The target is the protein-export chaperone SecB from Denitrificimonas caeni.

Target sequence: MSIQLSPLQLMQMTFTKTQVEVFETVEDAGEFWAPQFDFEGVNLLVENTIGQQENNTTDFMVALRVAVLNEADAVKKAPYTFDIAVQGVFKLAESFTCEDRRDLVRVNGSAMLYGAIRDMLQQITARSMYGTLLLPTLHFLPESTDSKKL

Starting binder, the first reference: GDAVRIEFPDDSAFRAIADVAREERFRVRRDERTGSLVLEPLDGEPVDPERVARLFRRLWRRYVAARRR

A model of the two together, with the target as the first chain:
């Protein structure tokens, strides 16, 4: 196996919100065991954002939020209610050429930040009531130009 | 330019974002072509990387705090 430094580097990472609570139920839904929990059907909220100073071609800020709020009307509940948000400072080498530098950083930066959130949640839940919860693997995809926000 | 471009996934928190931007001495406008927010400095002071990082962190925190979903 050969390795090289990535043209995209995570320079700094800051968790801006870390909330995790055991989700308690007295109903006949059975007792949770988080190590075997299946996320299919869960309303997993994932939001990202990217920021860049204009004419700065190398420095980007990416942030990611991952949450399961277990609202009363949610179709499927998870063993923990959680809301975790993180941001990172990223540097993309000026020499690296691609069609859309911002979108490349958004996609790959979000994936890196998701790994950090997954690890944080896993650590927090390791000694919690229902055991360790591991977030599912997500594939972050390029954003459509038709999906413009704010 | 010294302007900062930011793309939030939802516009429901726009007022809160604009308030934080003003505290950091930036004016917010929406780029109608892309839907991005463009934050322009109000004070003529340099917009260095540390100021950009602080601005982004505060905007993100306010965005997340304003989101209920």
């Amino acid at each position: 196996m050969s390795i090289q430094l990535s043209p995209l580097q995570l320079m700094q990472m800051t968790f801006t919100k870390t909330q995790v609570e055991v989700f308690e139920t007295v109903e006949d839904a059975g007792e949770f065991w988080a190590p075997q929990f299946d996320f299919e059907g869960v309303n997993l909220l994932v939001e990202n954002t990217i920021g860049q100073q204009e004419n700065n071609t190398t420095d980007f800020m990416v942030a990611l939020r991952v949450a399961v709020l277990n609202e009363a009307d949610a179709v499927k509940k998870a063993p923990y209610t959680f809301d975790i948000a993180v941001q990172g400072v990223f540097k993309l080498a000026e020499s690296f050429t691609c069609e859309d530098r911002r979108d490349l950083v958004r996609v790959n930066g979000s994936a890196m930040l998701y790994g950090a959130i997954r690890d944080m949640l896993q650590q927090i839940t390791a000694r919690s009531m229902y055991g360790t919860l591991l977030l599912p693997t997500l594939h972050f995809l390029p954003e459509s130009t038709d999906s413009k926000k704010l | 330019g010294d302007a900062v471009r930011i793309e939030f996934p939802d516009d429901s928190a726009f007022r809160a974002i604009a308030d934080v931007a003003r505290e950091e001495r930036f004016r917010v406008r929406r780029d109608e072509r892309t839907g991005s927010l463009v934050l322009e400095p109000l004070d003529g002071e340099p917009v260095d990387p540390e100021r950009v990082a602080r601005l982004f962190r505060r905007l993100w925190r306010r965005y997340v705090a304003a989101r209920r979903r």

All structures and outcomes here are predictions from a structural model, unverified by experiment.

## Mutant 1

How is R33Y with S36D predicted to affect complex formation? Neither the binder's loop residue Arg33 nor its strand residue Ser36 steadily touches the target.

Complex formation is predicted to be about the same, so the reference stays. Tyr33 finds no partner, and Asp36 forms a salt bridge with target Arg102, apparently adding little.

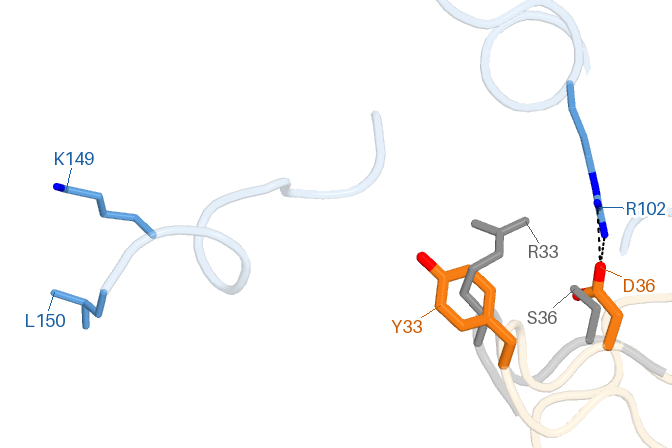
S36D and R33Y near target Arg102, with old side chains gray, new ones orange and target residues blue. The close-ups each come from a single predicted structure, whose polar contacts are dashed; the text follows the consensus of the predictions, so the two can differ.

## Mutant 2

Do R61I and R68S damage predicted binding? In the binder's second helix, Arg61 rests against target Thr16, and Arg68 grazes target Leu69 and Glu71.

They don't; predicted binding improves, and this mutant becomes the reference. Ile61 keeps the Thr16 contact, while Ser68 hydrogen-bonds to target Lys17 and Asp83. A small hydroxyl may suit this charged patch better than a long cation, though either mutation could be responsible.

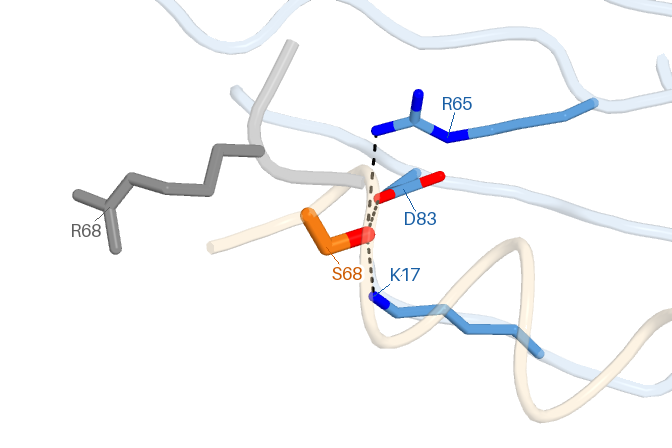
R68S with target Lys17, Arg65 and Asp83.

## Mutant 3

Is R5Q with E7K modelled as a stronger binder, a weaker one, or unchanged? Binder Arg5 and Glu7, in the first strand, pair through their backbones with target Gln52 and Ile50. Arg5 forms a salt bridge with target Glu54, and Glu7 with target Arg102 and Arg106.

Essentially no change is predicted, and the reference stands. Gln5 hydrogen-bonds to Glu54, and Lys7 switches to target Glu143. The backbone pairing survives, which may explain why a charge reversal is tolerated.

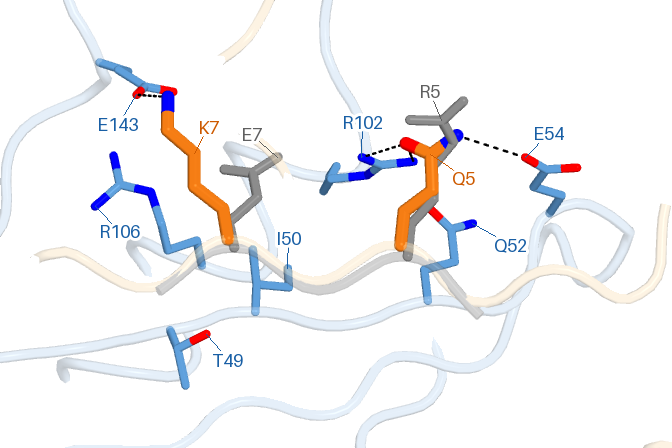
E7K and R5Q with target Glu54, Arg102, Arg106 and Glu143.

## Mutant 4

Is the D2E, V4A, Y63F mutant predicted to bind more tightly than the reference? Near the binder's N-terminus, Asp2 brushes target Gln53 and Val4 packs against it; helical Tyr63 lies against target Glu47.

No, predicted binding is far weaker, and the mutant is dropped. The model cannot place it reliably. Trimming Val4 or removing the tyrosine hydroxyl might matter, but the effects cannot be separated.

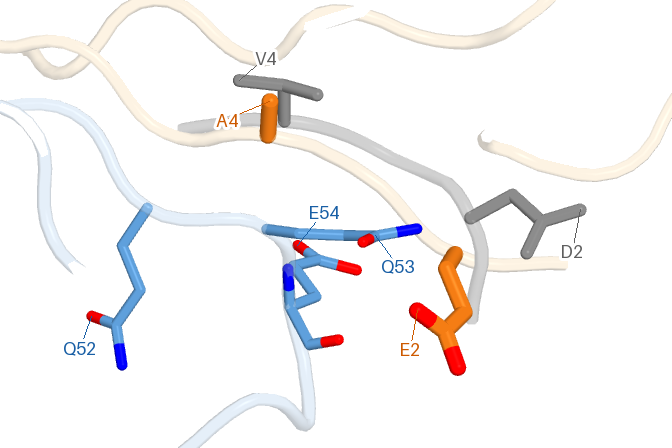
V4A and D2E laid onto the reference pose, beside target Gln52, Gln53 and Glu54.

## Mutant 5

True or false: are R30W, G35L and F56V expected to favor binding? Binder strand residues Arg30 and Gly35 lack steady target contacts. Helical Phe56 covers target Thr49, Gly51, Met61, Val62, Ala63 and Gln87.

False; they are predicted to disfavor it and are discarded. Trp30 and Leu35 gain no partners, Val56 reaches only Met61, and binder Trp60 loses its hydrogen bond to target Thr16. Valine is probably too small for the surface the ring covered.

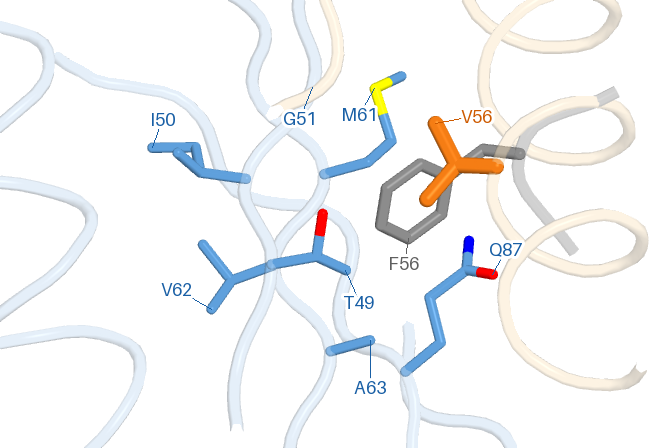
F56V with target Thr49, Gly51, Met61, Ala63 and Gln87.

## Mutant 6

What would F8W with Y63K do to modelled complex formation? The binder's loop residue Phe8 touches target Thr49, and its Tyr63 touches target Glu47.

The prediction barely moves, so the reference is retained. Neither new side chain holds a steady target contact, suggesting that both old contacts are dispensable here.

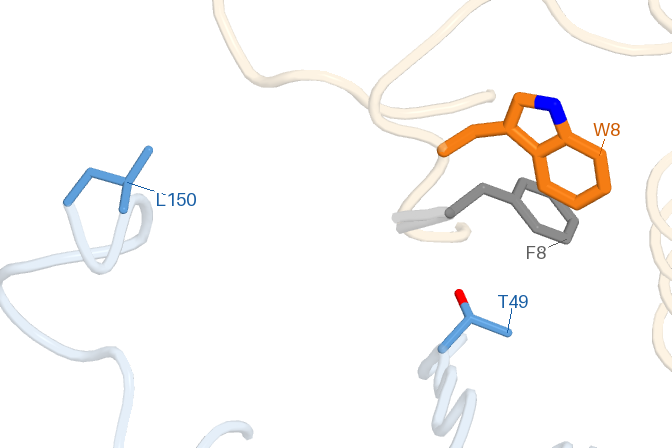
F8W with target Thr49 and Leu150.

## Mutant 7

Would computed binding suffer from E7D, P49A and A53Q? Binder Glu7 forms salt bridges with target Arg102 and Arg106, while Pro49 and Ala53 in the second helix have no steady target partners.

No; binding is predicted to improve, making this the new reference. Asp7 keeps the backbone pairing and the Arg102 bridge, and Ala49 remains out of contact. Binder Gln53 reaches target Met61 and Val89. Covering that hydrophobic patch may help, although no mutation is isolated.

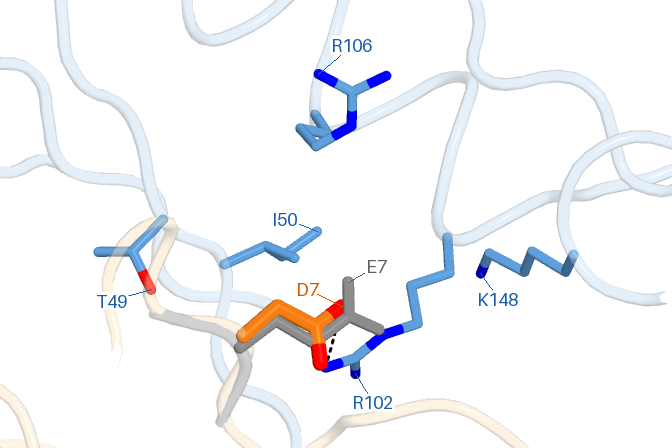
E7D with target Thr49, Ile50, Arg102 and Arg106.

## Mutant 8

Where does the prediction place F8I with V64S: stronger, weaker or unchanged? Binder Phe8 meets target Thr49, and helical Val64 packs against target Arg65 and Ala85.

It is predicted to be a much weaker binder and is set aside. Ile8 hardly reaches Thr49, and Ser64 trades its packing for a backbone-mediated hydrogen bond with target Lys17. Since mutant 6 tolerated losing the Thr49 contact, lost nonpolar packing at position 64 is the likelier cause.

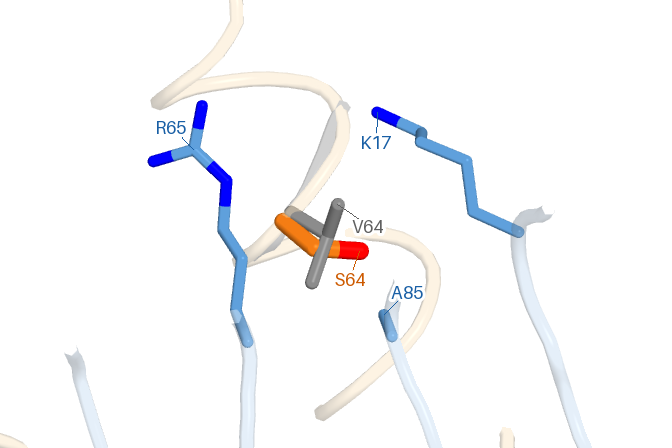
V64S with target Lys17, Arg65 and Ala85.

## Mutant 9

Is R62V with A66V expected to bind more tightly than the reference? Binder Arg62 and Ala66 sit in the second helix without steady target contacts.

Yes, tighter binding is predicted, and both mutations are carried forward. Neither valine engages the target, so the contacts do not explain the gain.

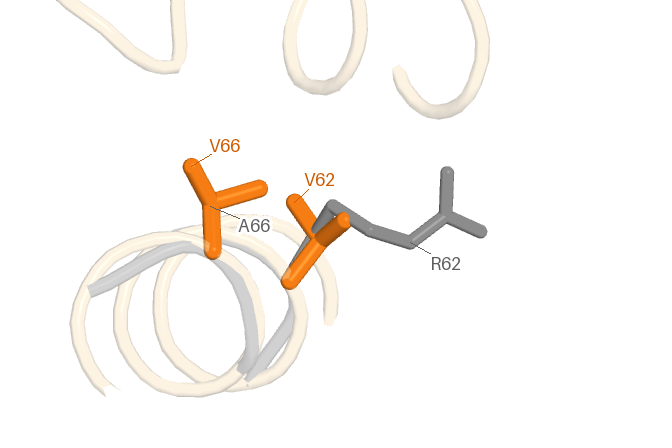
R62V and A66V, with no target residue close enough to draw.

## Mutant 10

Is it true that V47T with R57Q would favor binding, as modelled? The binder's loop residue Val47 hydrogen-bonds through its backbone to target Gln53, and helical Arg57 leans on target Gln87.

False; predicted binding is about level, and the reference holds. Thr47 and Gln57 preserve those contacts, which presumably need neither valine's side chain nor arginine's charge.

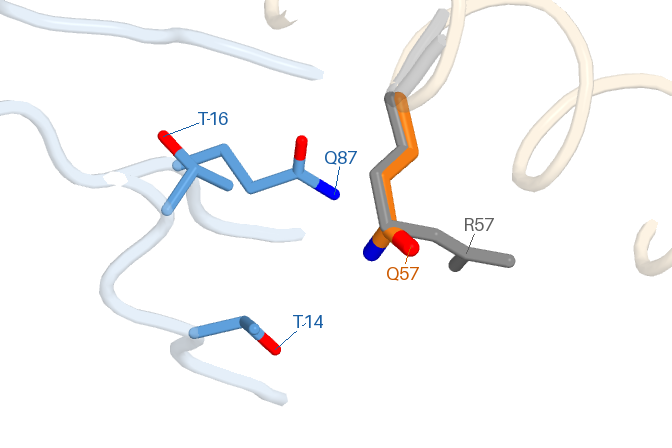
R57Q with target Thr14, Thr16 and Gln87.

## Mutant 11

How is complex formation expected to respond to V52Y, R57L and S68E? Along the binder's second helix, Val52 touches target Gln53 and Met61, Arg57 touches target Gln87, and Ser68 hydrogen-bonds to target Lys17, Arg65 and Asp83.

It is predicted to be strongly disfavored, so none is kept. Tyr52 adds hydrogen bonds to the target backbone and Leu57 retains Gln87, but binder Gln53 loses target Val89. Glu68 gains a salt bridge with Lys17 yet sits near the like-charged Asp83. Repulsion there, or crowding by tyrosine, may outweigh the new bonds.

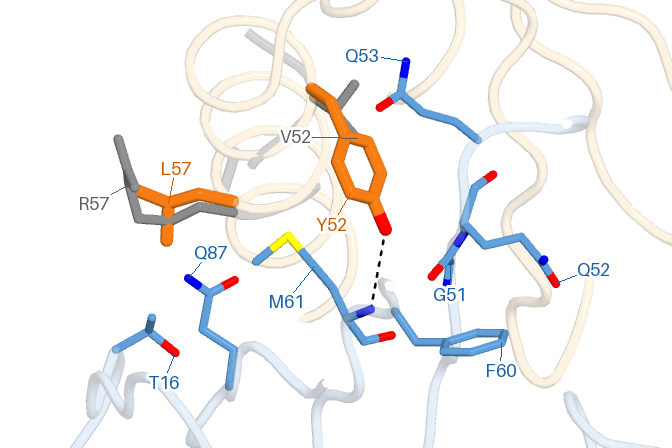
V52Y and R57L with target Gly51, Gln52, Gln53, Met61 and Gln87.

## Mutant 12

Do G1N and Q53Y harm modelled binding? The binder's terminal Gly1 skims target Gln53, Glu54 and Asn55, while its helical Gln53 packs against target Met61 and Val89.

They don't; predicted binding is stable, and the reference remains. Asn1 contacts Glu54 and Asn55. Tyr53 covers the same residues as glutamine, so the ring seems to offer little extra.

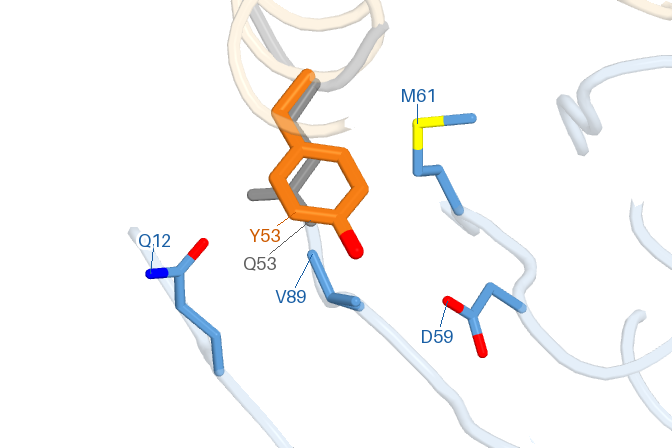
Q53Y with target Met61 and Val89.

## Mutant 13

Is W60R with Y63K predicted to be stronger, weaker or unchanged? The binder's helical Trp60 hydrogen-bonds to target Thr16 and lies across target Thr49, Ala63, Leu64, Arg65 and Ala85. Binder Tyr63 hydrogen-bonds to target Glu47.

It is predicted to be far weaker and is rejected. No dependable bound structure emerges. Y63K was tolerated in an earlier background, which points to W60R: a flexible cation probably cannot replace the broad indole ring.

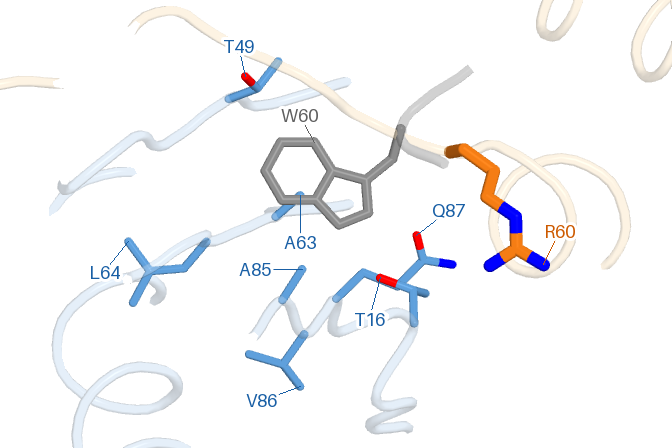
W60R with target Thr16, Thr49, Ala63, Leu64 and Ala85.

## Mutant 14

Is the I6E, F8L, V52I mutant predicted to bind more tightly than the reference? Binder strand residue Ile6 lightly touches target Thr49, Ile50, Gly51 and Arg102. Binder Phe8 meets Thr49, and Val52 meets target Gln53 and Met61.

No, it is expected to bind far less tightly and is abandoned. Its position on the target is uncertain. A charge at position 6 might disrupt packing beside the paired strands, but the other mutations could contribute.

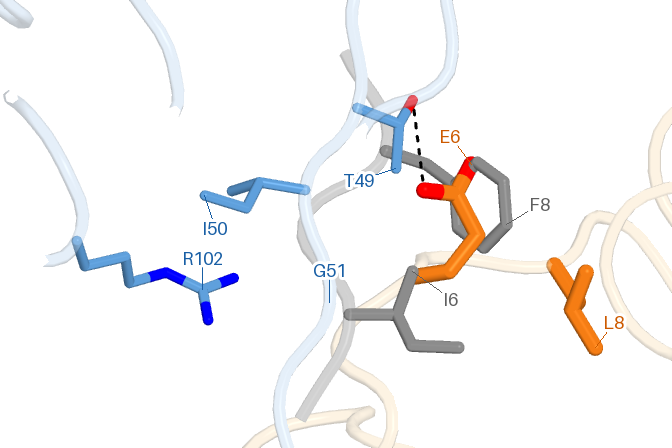
I6E and F8L with target Thr49, Ile50, Gly51 and Arg102.

## Mutant 15

True or false: are G1R, D2E and I61V predicted to favor binding? The binder's Gly1 and Asp2 only graze the target around Gln53, and its helical Ile61 contacts target Thr16.

False; predicted binding is largely unaffected, leaving the reference in place. Arg1 has no steady partner, Glu2 hydrogen-bonds to target Gln53, and the smaller Val61 still reaches Thr16. D2E therefore seems an unlikely cause of mutant 4's result.

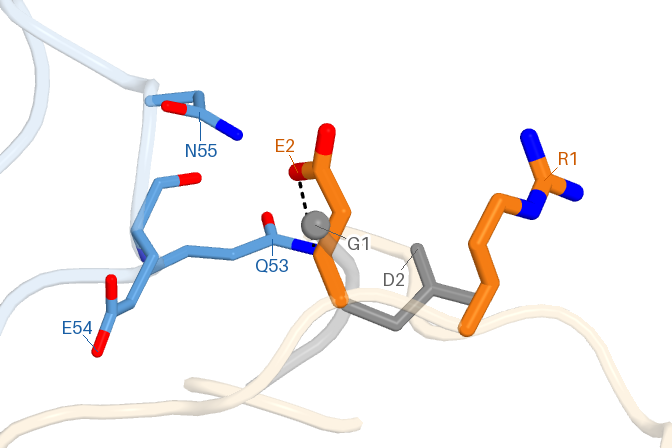
G1R and D2E near target Gln53, Glu54 and Asn55, with the reference laid onto the new pose.

## Mutant 16

What effect is R5V with D7N expected to have on complex formation? On the binder's first strand, Arg5 forms a salt bridge with target Glu54, and Asp7 with target Arg102.

Little effect is predicted, and the reference is unchanged. Both bridges disappear, but Asn7 hydrogen-bonds to Arg102 and the backbone pairing persists, apparently mattering more than charge.

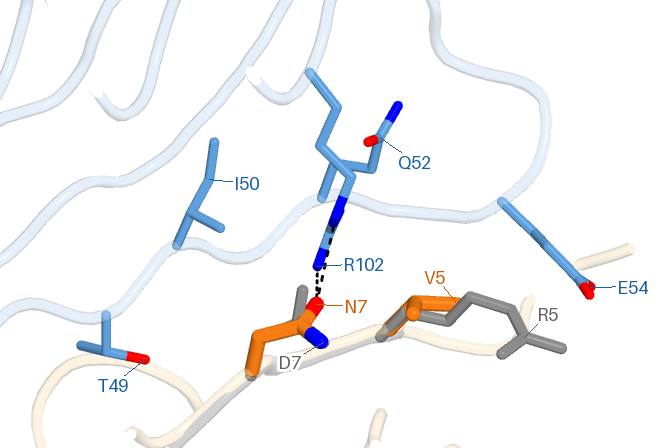
R5V and D7N with target Ile50, Gln52, Glu54 and Arg102.

## What the predictions favor

The best design is mutant 9, predicted to bind far better than the start. It carries E7D, P49A, A53Q, R61I, R62V, A66V and R68S.

Final sequence: GDAVRIDFPDDSAFRAIADVAREERFRVRRDERTGSLVLEPLDGEPVDAERVQRLFRRLWIVYVAVRSR

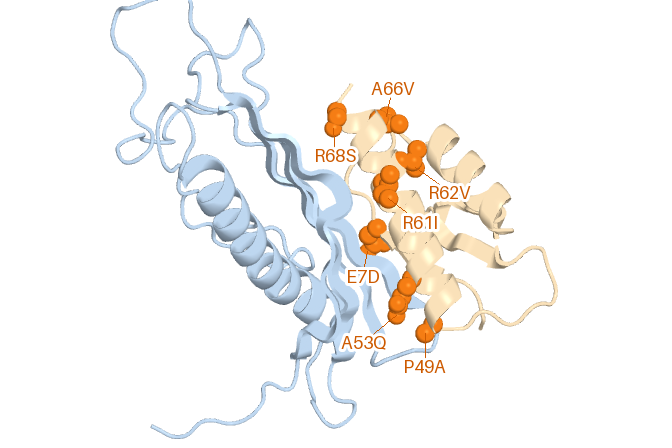
The final complex, with the target pale blue, the binder pale orange and side chains that differ from the start as orange spheres.

The predictions favor a binder strand paired with the target from Thr49 to Glu54, with varied side chains tolerated at binder positions 5 and 7. Beside it, a helix should lay large aromatics, Phe56 and Trp60, on the target's sheet around Thr49 and Ala63, with nonpolar Val64 against target Ala85.

The favored designs also have glutamine or tyrosine at binder position 53 to reach target Met61 and Val89, isoleucine or valine at 61, and serine at 68 among target Lys17, Arg65 and Asp83. The pair of valines at 62 and 66 is predicted to help, for reasons the contacts leave open.

Changes to avoid, all seen only in combination, include shrinking Phe56 or Val4, making position 64 polar, enlarging Val52, and placing a charge at 6 or 60 or an acid at 68. Extra salt bridges or hydrogen bonds do not guarantee better predicted binding.